Engineer: The target is a bacterial thiamine pyrophosphate enzyme N-terminal TPP-binding domain-containing protein.

Target sequence: MKREVAAEIVDSLKEAGVDFVATLTEANLHDLVIALGEDPAIHHVPVTREEEGIGVCAGAYLGGKKPAMVMMNAGFLLSANAIATVCIHPGIPVLMLIGHSGGVGEENAGHATVGALTEPVLQAMHIVYEKVGRFEEIRPAVRDSQTLARSSRRPTAIVLNKQALR

Starting nanobody, numbered sequentially along the chain: EVQLVESGGGLVQPGGSLTLSCAASGFTFSRYAMAWYRQAPGKKRELVAGILTAGLAVYADSVKGRFTISRDNAKNSVYLQMNSLRAEDTAVYYCAAEELVSRSDEPRKFYWGQGTLVTVSS

Computed backbone of the complex, before any changes:
């Protein structure tokens, strides 16, 4: 991910009122994780387990914060049960930034299953999401998704096309 | 050492039913998304259904309402119940497993079965 893309994501999160971000340590999102850790306006919590990040965000919301979770699509799929039980059922808004891999440019067809399941699982969970593939789409997607999450009291998602935003 | 072994394929009449099974071994089953794919002659392999560890299932539009995927974590097995079969469902069906890991620099592990043929013909 380019440094300018990471900076735009962080600025967009701040503009949308996000003040708490949980991240799973992830090489594919390295520049974003660094940018989050360097910003004094965001309480950044790196986690080691996918479902822990969802729980930490829910706790932060109950503590008066406006949380977001940053993860790859494999982490989203692993966390689906936690998202349903910890966020959807109790009505907790968490903006999810989901890095997408296994789409266009995947060199091994077998590794496409995680990519192929991501959107169908979002749909089956009734999570409203936007796909972002261009720099100019970042800011409006973050603003609109955070607004919807808070107004509906449900998690929302932004699916970042990692290959397109490289 | 990793194996995915499909069974249950065969010849069936339109409107009929079949149950496919996939027995998995050699990996921690609960850490994998399981899926069925199919490949008809001259076509690309396509996702039919997928299922996560806790049982959340998703389907291709072409099979919704007719096919049901399930998994038994105690038996390391995945099933595909196929009802109201049509000629267009004729394909080789493959079981697939892909590791759910988001914090590794290593490629995610994946495995295919060898496939089982389903023929829907009158």

Analyst: Every structure and effect here comes from computed predictions, not from measurement.

Engineer: The binder's Ala33, in CDR1, grazes the target's Leu117. Hypothetically, would glycine in place of Ala33 make this binder worse at binding the target or better?

Analyst: Worse, by prediction, so the start remains the parent sequence. The variant has no reliable pose, so contacts cannot explain the loss, though glycine may loosen the backbone.

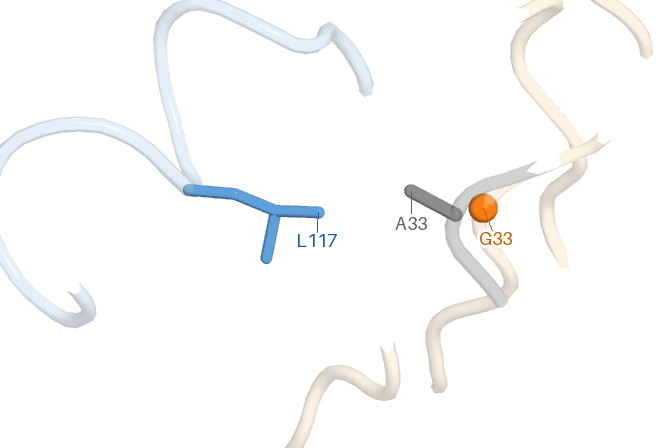
Glycine in place of Ala33 near target Leu117, with the old residue gray, the new one orange and the target blue. Only one of the repeated predictions is pictured each time, with dashes for its possible hydrogen bonds; the text counts only contacts that most of the models share.

Engineer: In CDR2, Val58 rests against the target's Pro120 and Val121. How does tryptophan in place of Val58 alter the interaction?

Analyst: The predicted interaction is diminished, and the binder's placement becomes uncertain. The indole may be too large to lie against this helix.

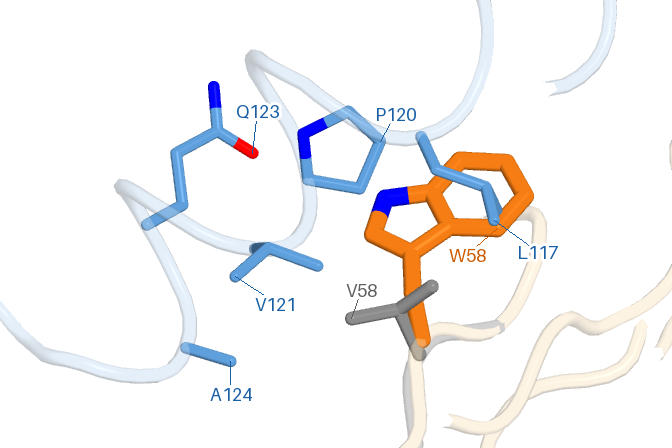
Tryptophan in place of Val58, laid onto the parent's pose, with target Pro120, Val121 and Ala124.

Engineer: Is leucine in place of Val58, against the same pair, likely to make the binder stickier?

Analyst: No, likely less sticky, again without a dependable pose. Leucine is also hydrophobic, which suggests that valine's compact shape matters.

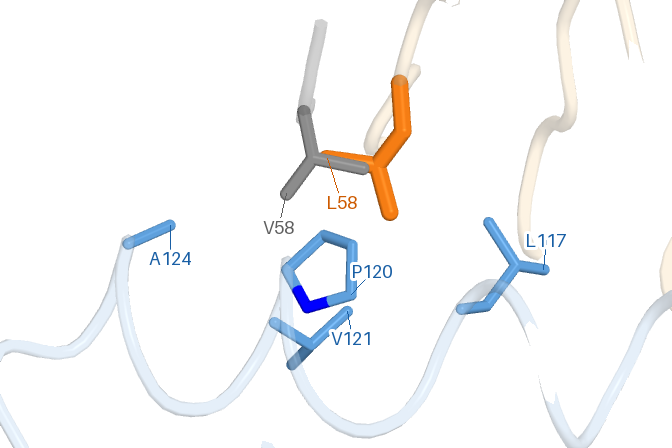
Leucine in place of Val58, with target Leu117, Pro120 and Val121.

Engineer: Asp105, in CDR3, has no lasting contact with the target. Would leucine in its place help or hurt?

Analyst: Neither, as modelled, so the parent sequence stays. Leucine finds no steady partner either, and the binder's Arg103 loses its contact with target Leu24 at no evident cost.

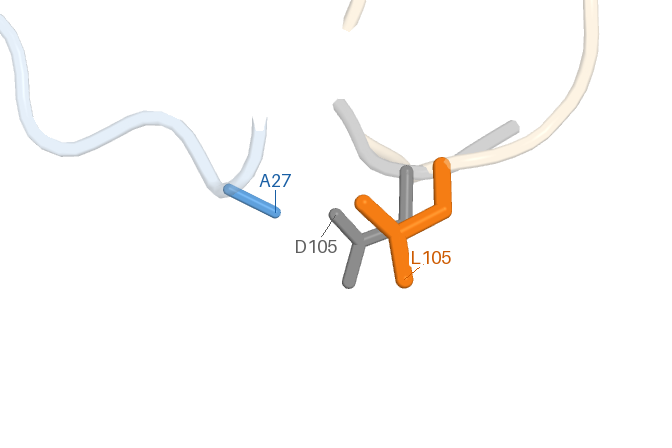
Leucine in place of Asp105, with target Ala27.

Engineer: Leu100, in CDR3, sits against the target's Leu77 and Leu78. What does methionine in place of Leu100 do to the interaction?

Analyst: It is predicted to weaken, and no trustworthy arrangement emerges. A branched leucine may fill this hydrophobic patch better than a flexible, linear chain.

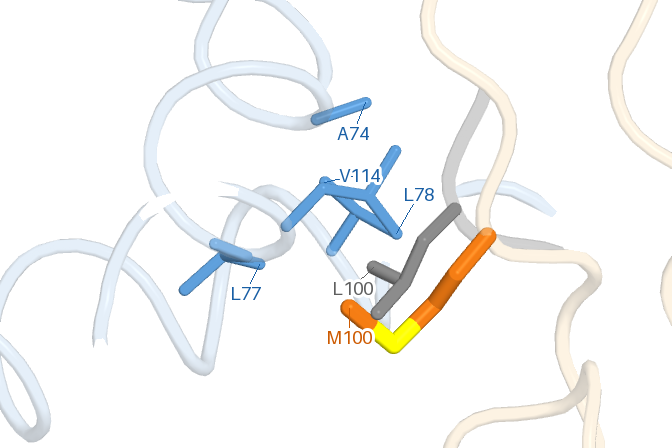
Methionine in place of Leu100, with target Ala74, Leu77, Leu78 and Val114.

Engineer: Arg103, in CDR3, leans on target Leu24, and its backbone hydrogen-bonds to target Glu26. Is glycine in its place likely to make the binder stickier?

Analyst: Yes, likely stickier, and this becomes the parent sequence. Glycine only brushes the target's Leu24, Thr25 and Glu26, so contacts do not explain the gain. Less bulk or more backbone freedom may let the loop settle.

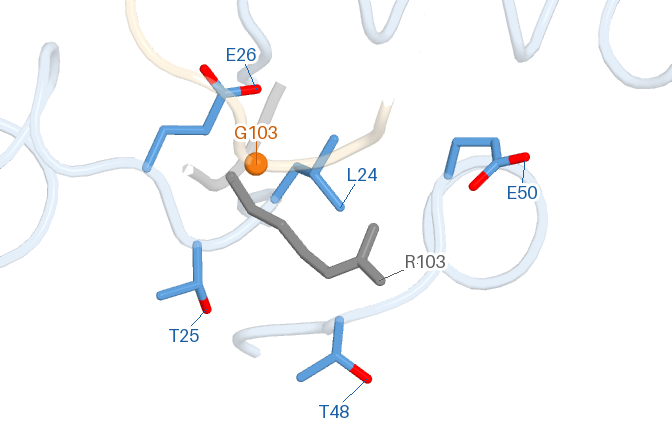
Glycine in place of Arg103, with target Leu24, Thr25, Glu26 and Glu50.

Engineer: This step puts histidine in place of two CDR3 residues: Ser104, which skims target Glu26, and Glu106, which has no steady target partner. Would the binder hold the target more tightly or less?

Analyst: More tightly in the prediction, and both replacements carry forward. His104 lies against target Thr25 and hydrogen-bonds to its backbone, His106 stays unengaged, and the binder's Arg108 gains a hydrogen bond to target Ser101. The new contacts or the removal of a negative charge could help, but this step cannot separate them.

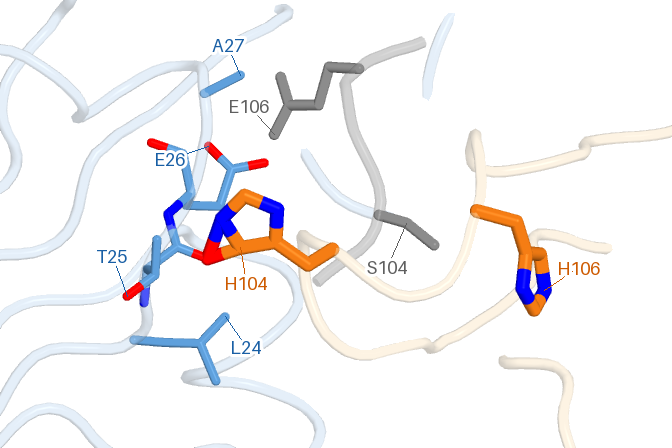
Histidines in place of Ser104 and Glu106, with the old binder laid onto the new pose beside target Thr25 and Glu26.

Engineer: In this parent, Leu100 touches the target's Ala74, Leu77 and Leu78, while Arg108 meets target Ser101 and Val114. How do alanine in place of Leu100 and glutamine in place of Arg108 alter the interaction?

Analyst: The computed interaction is diminished. Ala100 keeps only Leu77, and Gln108 bonds to target Asn73 instead. The binder's Tyr37 and Glu98 lose hydrogen bonds to target Thr113, and nearby packing shifts. Reduced hydrophobic coverage is a plausible cause, but either replacement could be responsible.

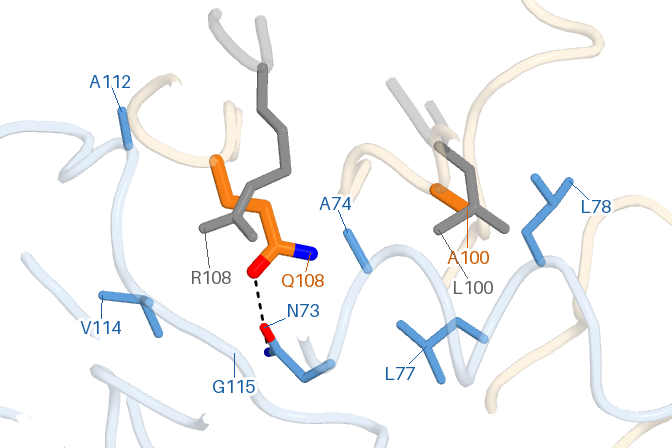
Alanine in place of Leu100 and glutamine in place of Arg108, with target Asn73, Leu77, Leu78 and Val114.

Engineer: Is lysine in place of Val58, which lies on target Pro120 and Val121, likely to make the binder stickier?

Analyst: No, likely far less sticky, with no reliable pose. A long, charged chain probably suits this nonpolar surface poorly. Like tryptophan and leucine, it is also larger than valine, hinting at limited room.

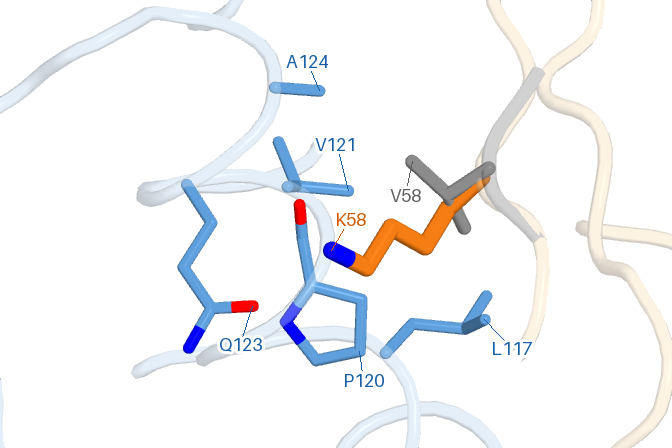
Lysine in place of Val58, laid onto the parent's pose, with target Pro120, Val121 and Gln123.

Engineer: Leu52, in CDR2, contacts the target's Leu77 and Val121. Would phenylalanine in its place give a worse binder or a better one?

Analyst: Far worse, by prediction. The ring keeps both partners and adds target Ala80 and Leu117. Elsewhere, the binder's Glu98 picks up target His111, while its His104 loses the hydrogen bond to target Thr25. The bulk may shift the binder's seating, so touching more residues need not mean fitting better.

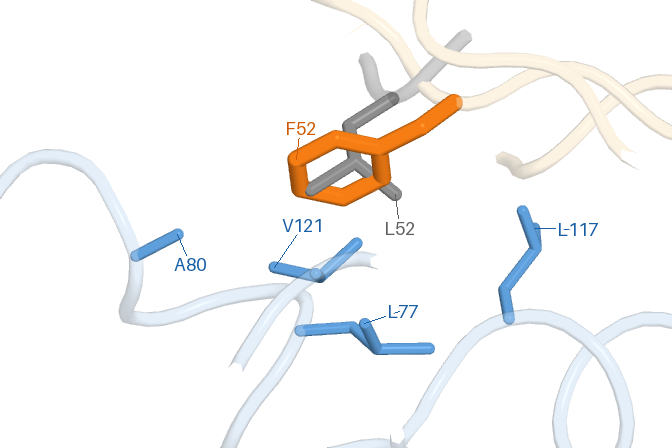
Phenylalanine in place of Leu52, with target Leu77, Ala80, Leu117 and Val121.

Engineer: The binder's Gly103 now lightly touches the target's Leu24, Glu26 and Glu50. How does methionine in its place change the interaction?

Analyst: The predicted interaction is greatly diminished, and the pose is unresolved. Together with the arginine comparison, this suggests the loop accommodates a long side chain poorly here.

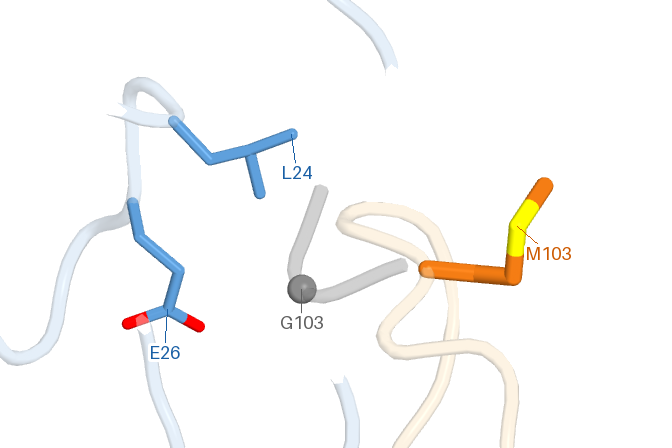
Methionine in place of Gly103, laid onto the parent's pose, with target Leu24 and Glu26.

Engineer: The binder's Phe110, in CDR3, rests on target His111. Is glutamate in its place likely to make the binder stickier?

Analyst: Yes, likely stickier, and it joins the parent sequence. Glu110 hydrogen-bonds to the backbone of target His111 and Thr113 and lies against Ala112, though the binder's Arg108 loses its bond to target Ser101. A target helix begins at Ala112, and exposed backbone NH groups at a helix's start often welcome a carboxylate, which may explain the gain.

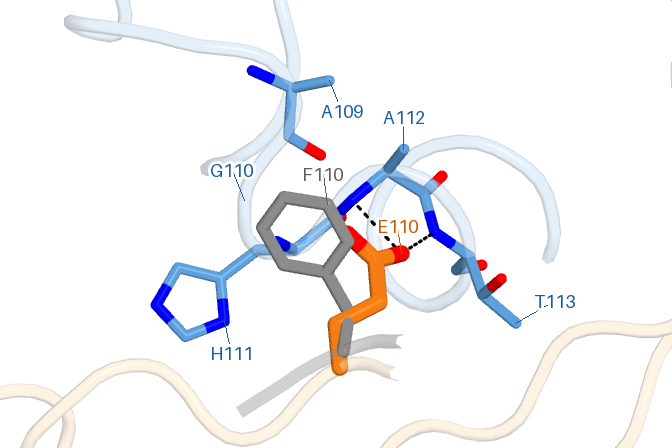
Glutamate in place of Phe110, with target His111, Ala112 and Thr113.

Engineer: The binder's His104 now leans on target Glu26. Would serine in its place improve or worsen binding?

Analyst: Neither, as computed, so histidine stays. Serine only grazes target Thr25 and Glu26. The ring seems dispensable in this parent, which cautions against crediting it with the earlier paired gain.

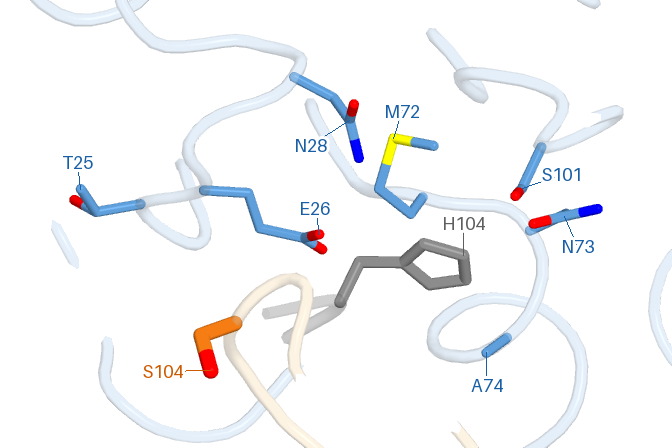
Serine in place of His104, with target Thr25, Glu26 and Asn28.

Engineer: Take threonine in place of His104, beside target Glu26, with valine in place of Glu110, which bonds to the target backbone at His111 and Thr113. What happens to the interaction?

Analyst: It is predicted to weaken greatly. Thr104 bonds through its backbone to Glu26, while Val110 merely rests on the target's Gly110. Losing glutamate's hydrogen bonds is a plausible reason, though neither replacement appears alone.

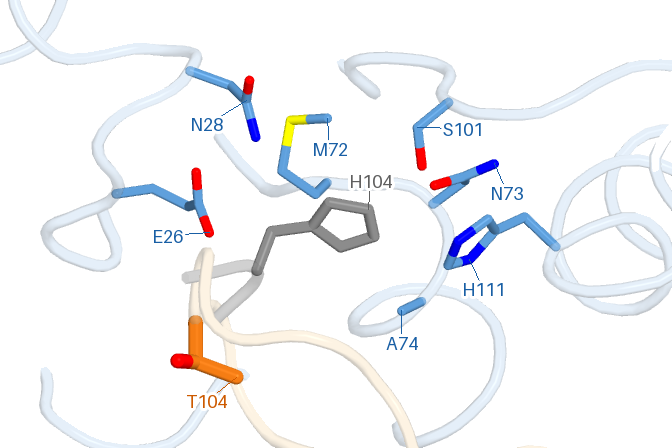
Threonine in place of His104, with target Glu26, Asn28 and Asn73.

Engineer: In the current parent sequence, Gly103's backbone hydrogen-bonds to target Glu50. Is leucine in place of Gly103 likely to add stickiness?

Analyst: No, the binder is likely less sticky. The bond disappears and leucine makes no steady contact, suggesting again that this loop benefits from glycine's small size or flexibility.

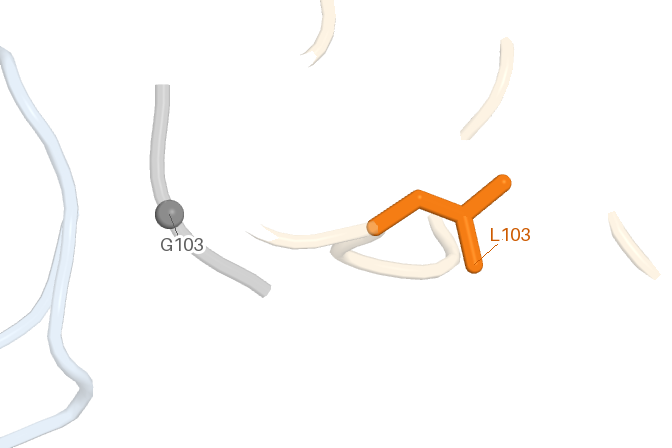
Leucine in place of Gly103, with the old binder laid onto the new pose and no target residue near enough to draw.

Engineer: The parent keeps Gly103 bonded to target Glu50, and Glu110 to the backbone of target His111 and Thr113. Would methionine in place of Gly103, together with leucine in place of Glu110, give a worse binder or a better one?

Analyst: Far worse, by prediction. Met103 finds no stable partner, and Leu110 touches target His111 without the hydrogen bonds. Added contacts from Leu100 to target Ala74 and from Arg108 to target Val114 do not compensate. Methionine alone is very costly in an earlier parent, so leucine's share is unclear.

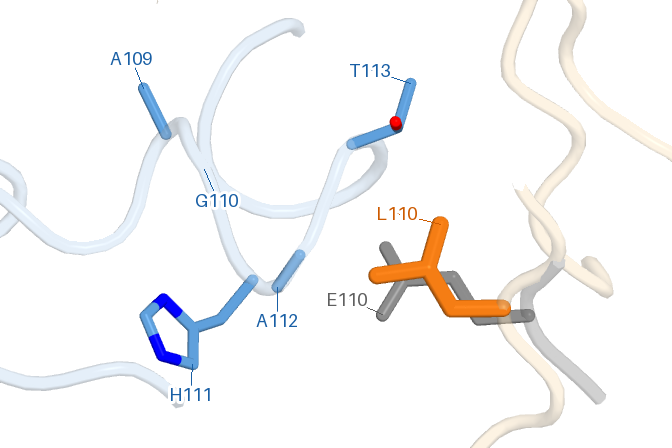
Leucine in place of Glu110, with target His111, Ala112 and Thr113.

Engineer: The binder's Asp105 still lacks a lasting contact with the target. How does serine in its place alter the interaction?

Analyst: The modelled interaction is diminished. Serine is equally unengaged, so contacts offer no explanation. Charge alone is a doubtful reason, since leucine here makes little difference in the starting sequence.

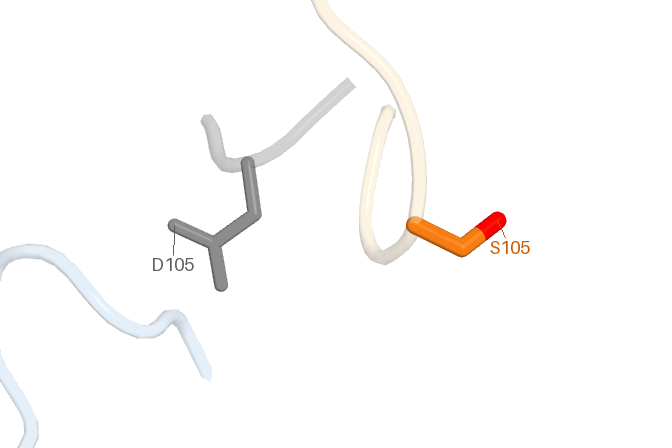
Serine in place of Asp105, with the old binder laid onto the new pose and no target residue near enough to draw.

Engineer: Which design comes out best overall?

Analyst: The one carrying Gly103, His104, His106 and Glu110. It has a confidently modelled interface and is predicted to bind far better than the start.

Its sequence: EVQLVESGGGLVQPGGSLTLSCAASGFTFSRYAMAWYRQAPGKKRELVAGILTAGLAVYADSVKGRFTISRDNAKNSVYLQMNSLRAEDTAVYYCAAEELVSGHDHPRKEYWGQGTLVTVSS

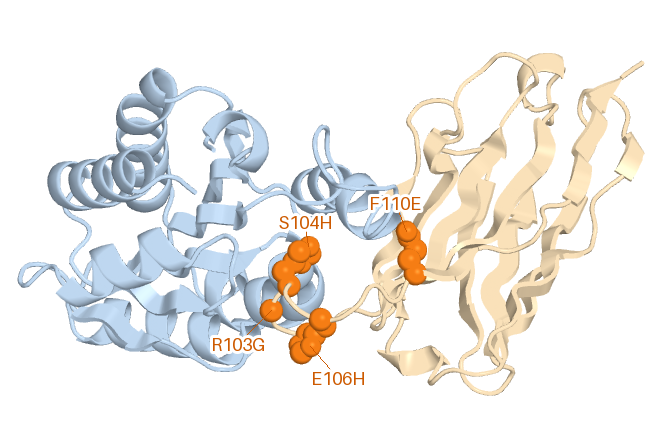
The whole final complex, with the target pale blue, the binder pale orange and side chains that differ from the start as orange spheres.

Engineer: What does this target want from a binder?

Analyst: The predictions favor closely fitted aliphatic side chains on its hydrophobic helices: Leu52 against target Leu77 and Val121, Val58 against target Pro120 and Val121, and Leu100 against target Leu77 and Leu78. The binder's Leu47 and Leu56 extend that surface, and its Tyr37 and Glu98 hydrogen-bond to target Thr113, though none of these four is varied.

On the polar side, the predictions favor glutamate at binder position 110, facing the backbone of target His111 and Thr113, and glycine at 103, whose backbone joins the binder's Ser102 in bonding to target Glu50. Position 104 accepts histidine or serine. They disfavor enlarging the residues at 52 or 58, long side chains at 103, methionine at 100, glycine at 33, serine at 105, and a hydrophobic residue in place of Glu110.